Mutating a minibinder against a mycobacteriophage gene 61 protein

The target is the gene 61 protein of a Mycobacterium phage. Its site is a surface of helices and neighboring loops, where aromatic and aliphatic side chains lie among acidic ones.

Target sequence: MRRVLITGSRVWKDRTTVWDALADELHRSPYGLVVVHGGARGADDIADRWAWGMRQEGFNVTPELHRADWEWHGKKAGVLRNIEMVRAGADVCLAFPLGRSVGTRHCMREAQKAGIPVINFGDKP

The starting design is a helical minibinder of 63 residues: MTPEEQARLSPEDLERYLILRDIFRKEVRLAAHIGLYSPEEREGIRRDYRQARREYVAFLEAH

Binder helix 2 runs along the target from P30 and H27, past L26 and A23, to D20 and W19, and also meets target W50, E57 and F59. Helix 3 offers arginines to target E57 and covers the target loop residues F59, P30 and Y31. All structures and outcomes here come from computation, not from experiment. Each trial mutates the template, meaning the best design so far, and is compared with it.

In trial 1, F24G+L36Y is computed to be strongly unfavorable. In the template, binder F24 lies against target H27 and P30, and binder L36 against target W19. The mutant cannot be placed reliably on the target. Glycine removes the ring and tends to loosen a helix, while tyrosine may fit poorly beside the tryptophan, so either could be responsible.

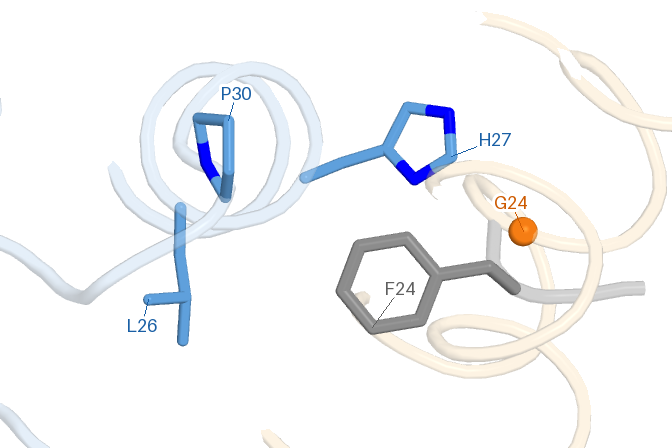
F24G near target L26, H27 and P30, with the old side chain in gray, the new one in orange and target residues in blue. Dashes in these pictures mark polar contacts in a single prediction; the text goes by what most predictions agree on, which may be fewer bonds.

Trial 2 makes A32R+L36S, and computed binding goes down sharply. Binder A32 sits against target A23 and W50, and its backbone hydrogen bonds to that tryptophan. No dependable binding mode emerges for the mutant. A long arginine may crowd this close approach, and serine offers target W19 much less nonpolar surface than leucine does.

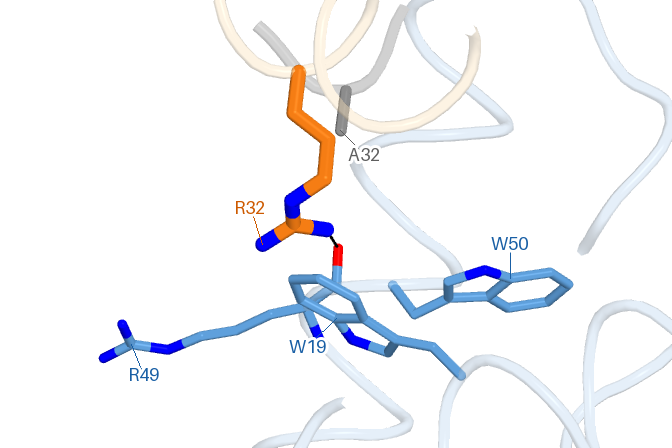
A32R with target W19, R49 and W50, the old binder superimposed on the new pose.

In trial 3, R8K+F24Y underperforms in silico. Binder position 8, in helix 1, makes no lasting target contact with either side chain. Binder Y24 rests on target H27 and P30 just as phenylalanine does, so the contacts do not explain the loss. The added hydroxyl may be costly to bury, though the lysine cannot be ruled out.

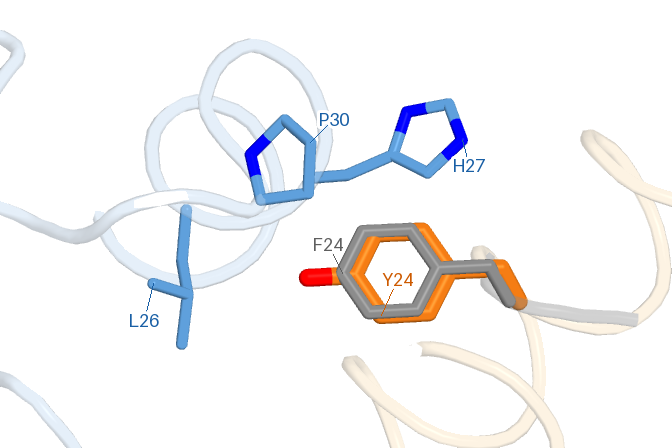
F24Y beside target L26, H27 and P30.

For R29K+A31Y, in trial 4, the predicted effect is strongly negative. Binder R29 forms salt bridges with target D20 and D24, and binder A31 touches target F59. The mutant's placement is uncertain. Lysine may span neighboring carboxylates less well than the broad guanidinium group, and tyrosine may not fit where a methyl group meets the target ring.

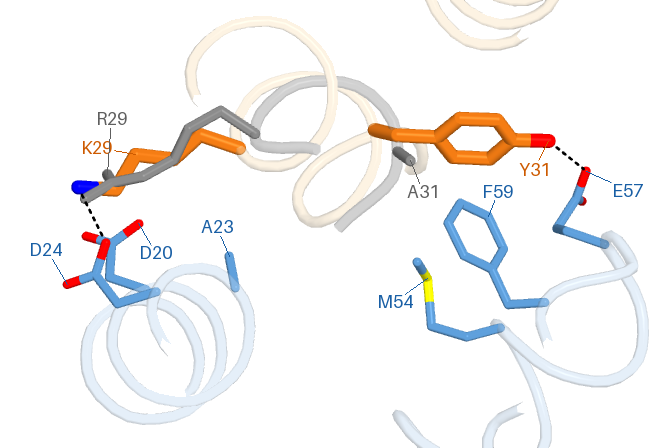
R29K+A31Y with target D20, D24, E57 and F59.

Trial 5 introduces H33Y+R42K, and computed binding goes up. Binder Y33, in helix 2, keeps the histidine's packing on target W19 and its hydrogen bond to target D20. Binder K42, in helix 3, keeps the salt bridge to target E57 and now also packs against that residue. A larger ring or a better seated cation could account for the gain. Both mutations enter the template.

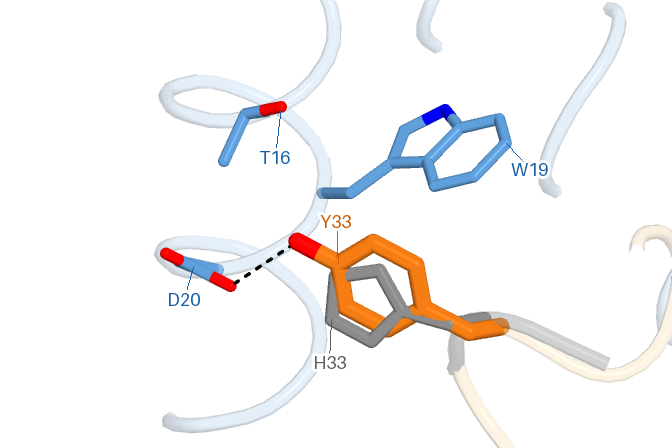
H33Y beside target T16, W19 and D20.

The F24Q+R50K mutant of trial 6 is less likely to bind, by the model. Binder Q24 still touches target H27 and adds a hydrogen bond to it, but leaves target P30. Binder position 50 loses a glancing contact with target E57 and G58, while binder Y33 picks up target T16. The new contacts may be a poor exchange for an aromatic face on proline.

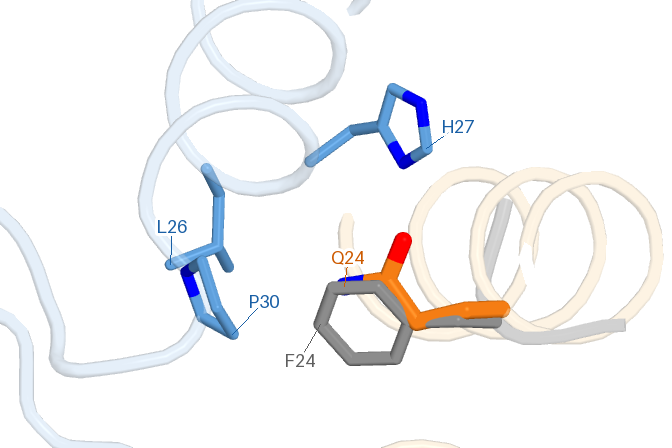
F24Q beside target L26, H27 and P30.

In trial 7, A32R+V57L underperforms by a wide margin in silico. Binder R32 retains the contact with target A23 and the backbone bond to target W50, and adds a salt bridge to target D20. Binder L57 covers target P30 and Y31 as valine does. Binder F24, R25 and Y33 gain contacts with target S29, H27 and T16, respectively, but binder R29 loses its bridge to target D24 and binder R46 leaves target F59. Accommodating the larger side chains may strain the interface, although the contacts alone do not explain so large a loss.

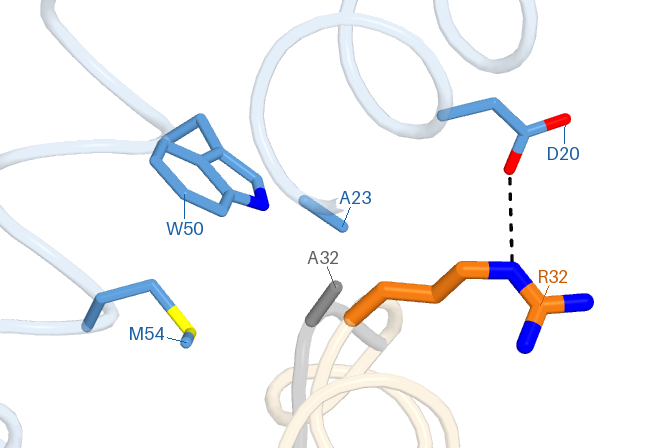
A32R among target D20, A23, W50 and M54.

Trial 8, R25L+A32I, is computed to be highly unfavorable. In the template, binder R25 lies along target H27 and binder A32 against target A23. The model finds no convincing arrangement for the mutant. Branched isoleucine may hold helix 2 too far out for its backbone bond to target W50, and leucine may not reproduce the arginine's reach.

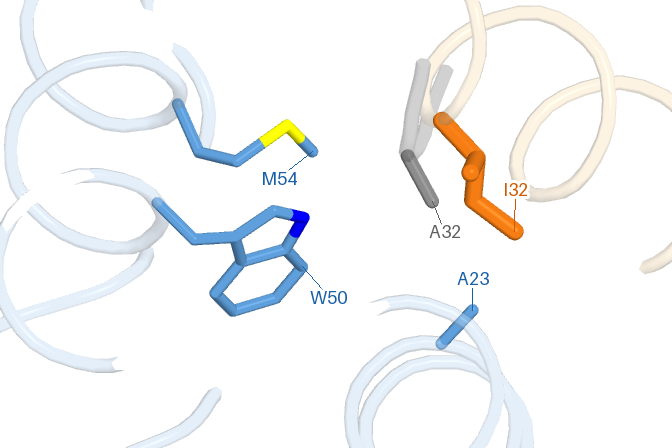
A32I with target A23, W50 and M54.

In trial 9, the predicted effect of V28A+Y49F is positive. Binder A28 stays on target L26 and H27 but gives up valine's contact with target A23. Binder F49 packs against target F59 as tyrosine does. Meanwhile binder F24 reaches target S29, and binder Y33 reaches target A23. Alanine, smaller and better suited to a helix, may let helix 2 settle, and losing a hydroxyl may suit the nonpolar patch around target F59. The pair is carried forward.

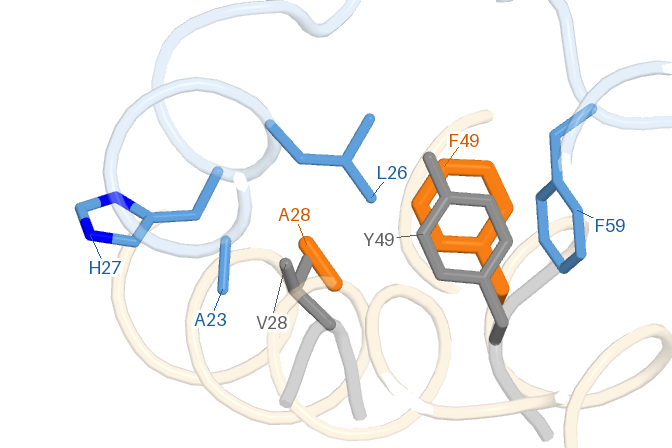
V28A+Y49F with target A23, L26, H27 and F59.

With A32V+Y33L, in trial 10, computed binding goes down steeply. Binder A32 adjoins target A23 and W50 in the template, and binder Y33 lies across target W19, D20 and A23, hydrogen bonding to the aspartate. The mutant's contacts cannot be assigned with confidence. A leucine side chain cannot make that hydrogen bond, and valine adds a branch where space appears scarce.

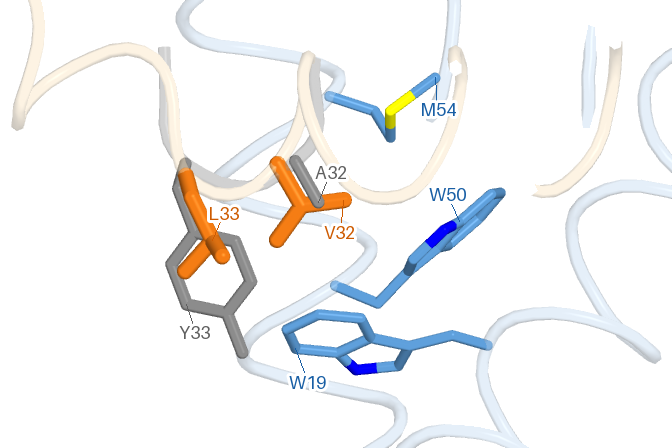
A32V+Y33L with target W19, W50 and M54, the old binder superimposed on the new pose.

Trial 11 tests Q6R+A28E, which is far less likely to bind, by the model. Binder Q6, in helix 1, has no regular partner on the target, whereas binder A28 faces target L26 and H27. No reliable complex is predicted. The likelier cause is glutamate, which brings length and charge to a largely nonpolar contact.

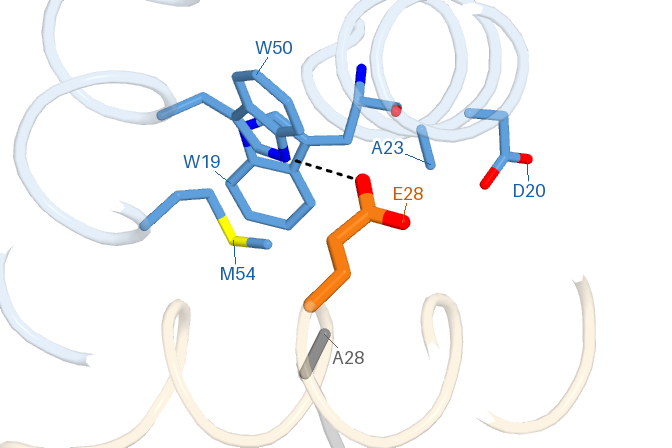
A28E with target W19, D20, A23 and W50, the old binder overlaid on the new pose.

In trial 12, R53V+E61M is computed to be very unfavorable. Binder R53, in helix 3, lies against target P30 and hydrogen bonds to its backbone, while binder E61 only grazes target Y31. The mutant has no well-defined position. Valine lacks both the reach and the donor groups of arginine, which plausibly releases this target loop.

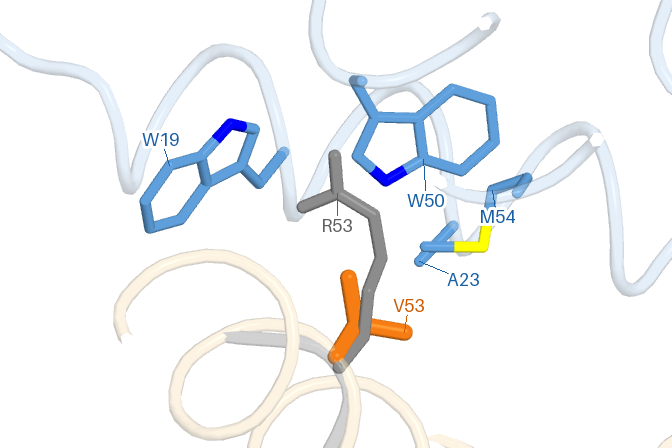
R53V with target W19, A23, W50 and M54, the old binder overlaid on the new pose.

F24H+F49V, in trial 13, greatly underperforms in silico. Binder F24 covers target H27, S29 and P30, and binder F49 meets target F59. With both replaced, the model cannot settle on a binding mode. Histidine is more polar and valine much shorter, so hydrophobic packing probably suffers on helices 2 and 3 together.

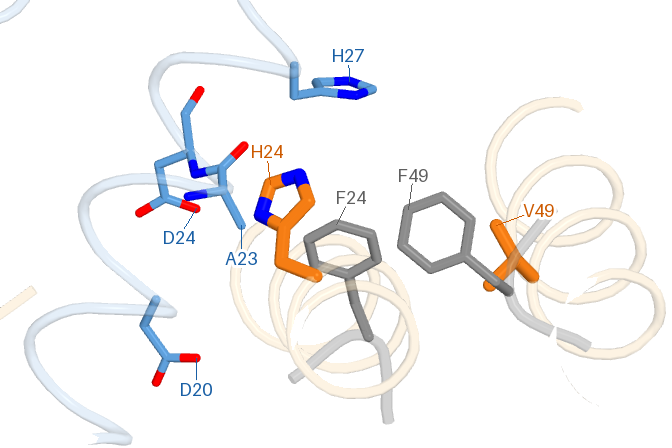
F24H+F49V with target D20, A23, D24 and H27, the old binder superimposed on the new pose.

Trial 14 makes E43A+R50E, which outperforms the template in silico. Neither of these helix 3 positions holds a persistent target contact before or after. Elsewhere, binder F49 gains target L26 and binder Y33 loses target A23. Direct contacts do not explain the gain, which may reflect a change in the stability or seating of helix 3. Both mutations join the template.

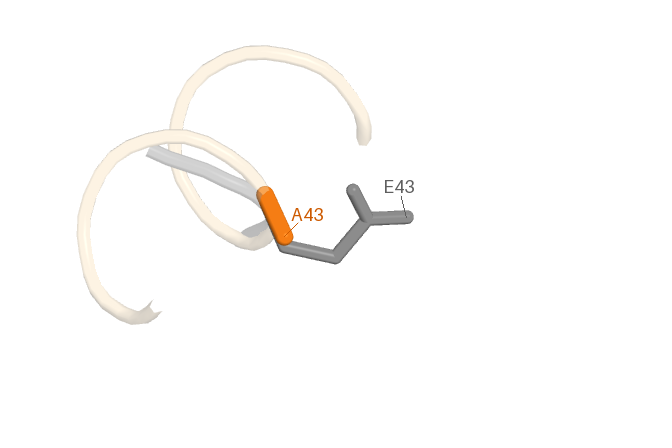
E43A, with no target residue near enough to be shown.

In trial 15, A28E+A32R has a strongly negative predicted effect. Binder A28 faces target L26 and H27, and binder A32, a helical turn away, faces target A23 and W50. The mutant yields no trustworthy placement. Long charged side chains on this face probably keep helix 2 from lying close to the target.

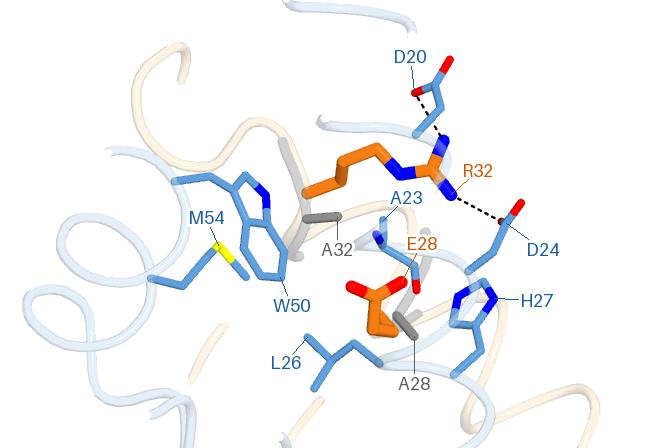
A28E+A32R with target D20, A23, L26, H27 and W50.

Trial 16 introduces E27P+R46K, and computed binding goes far down. Binder E27 has no stable target contact, while binder R46 forms a salt bridge to target E57 and leans on target F59. How the mutant would sit is unclear. Proline lacks an amide hydrogen and may distort helix 2 even from a noncontacting position, and lysine may not fill both roles of the arginine.

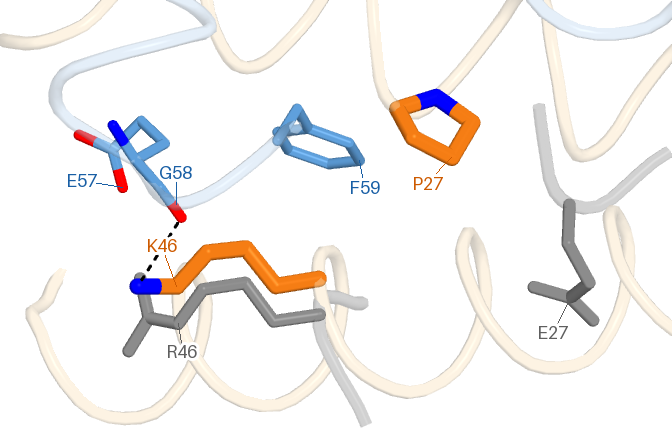
E27P+R46K with target E57, G58 and F59.

The F24M+E61L mutant of trial 17 is much less likely to bind, by the model. Binder F24 rests on target H27 and P30, whereas binder E61 merely brushes target Y31. The predicted complex is too uncertain to supply new contacts. Methionine is nonpolar but flexible, so the result suggests, without isolating the cause, that a flat, nonpolar ring matters here.

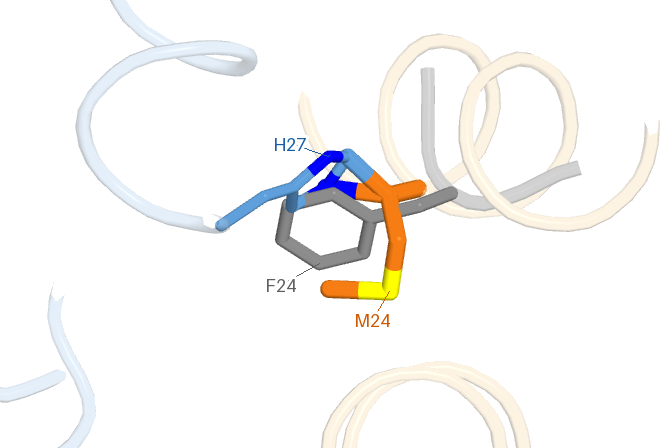
F24M with target H27, the old binder overlaid on the new pose.

The best design overall is the template from trial 14, which carries V28A+H33Y+R42K+E43A+Y49F+R50E. It far outperforms the starting design in silico, and its interface is predicted with confidence.

Final sequence: MTPEEQARLSPEDLERYLILRDIFRKEARLAAYIGLYSPEEKAGIRRDFEQARREYVAFLEAH

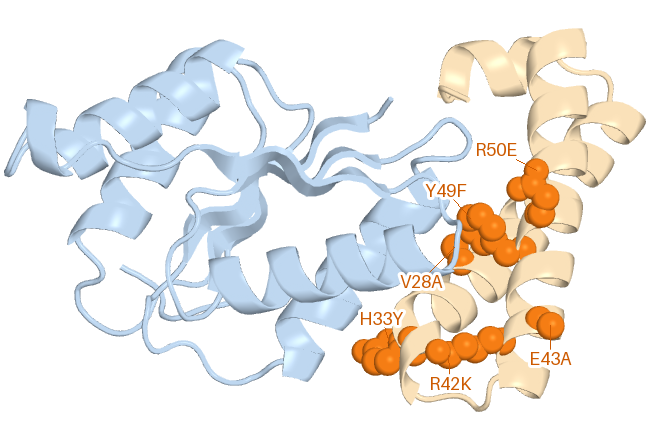
The final complex, with the target in pale blue, the binder in pale orange and side chains that differ from the start as orange spheres.

Because the mutations come in pairs, preferences at single positions are inferences. On binder helix 2, the predictions favor small residues flanked by aromatic ones. Alanines at 28, 31 and 32 lie against target L26, H27, F59 and A23, with the backbone at 32 bonded to target W50. On one side, phenylalanine at 24 covers target H27 and P30. On the other, tyrosine at 33 and leucine at 36 cover target W19, and the tyrosine hydrogen bonds to target D20.

On binder helix 3, the predictions favor lysine at 42 and arginine at 46 for target E57, phenylalanine at 49 for target L26 and F59, and arginine at 53 for the backbone of target P30, with binder Y56 and V57 packed on the same loop. They disfavor designs that enlarge the alanines at 31 or 32, put glutamate at 28, replace the phenylalanine at 24, shorten the side chains at 33, 36, 49 or 53 to small or aliphatic ones, or place proline within helix 2.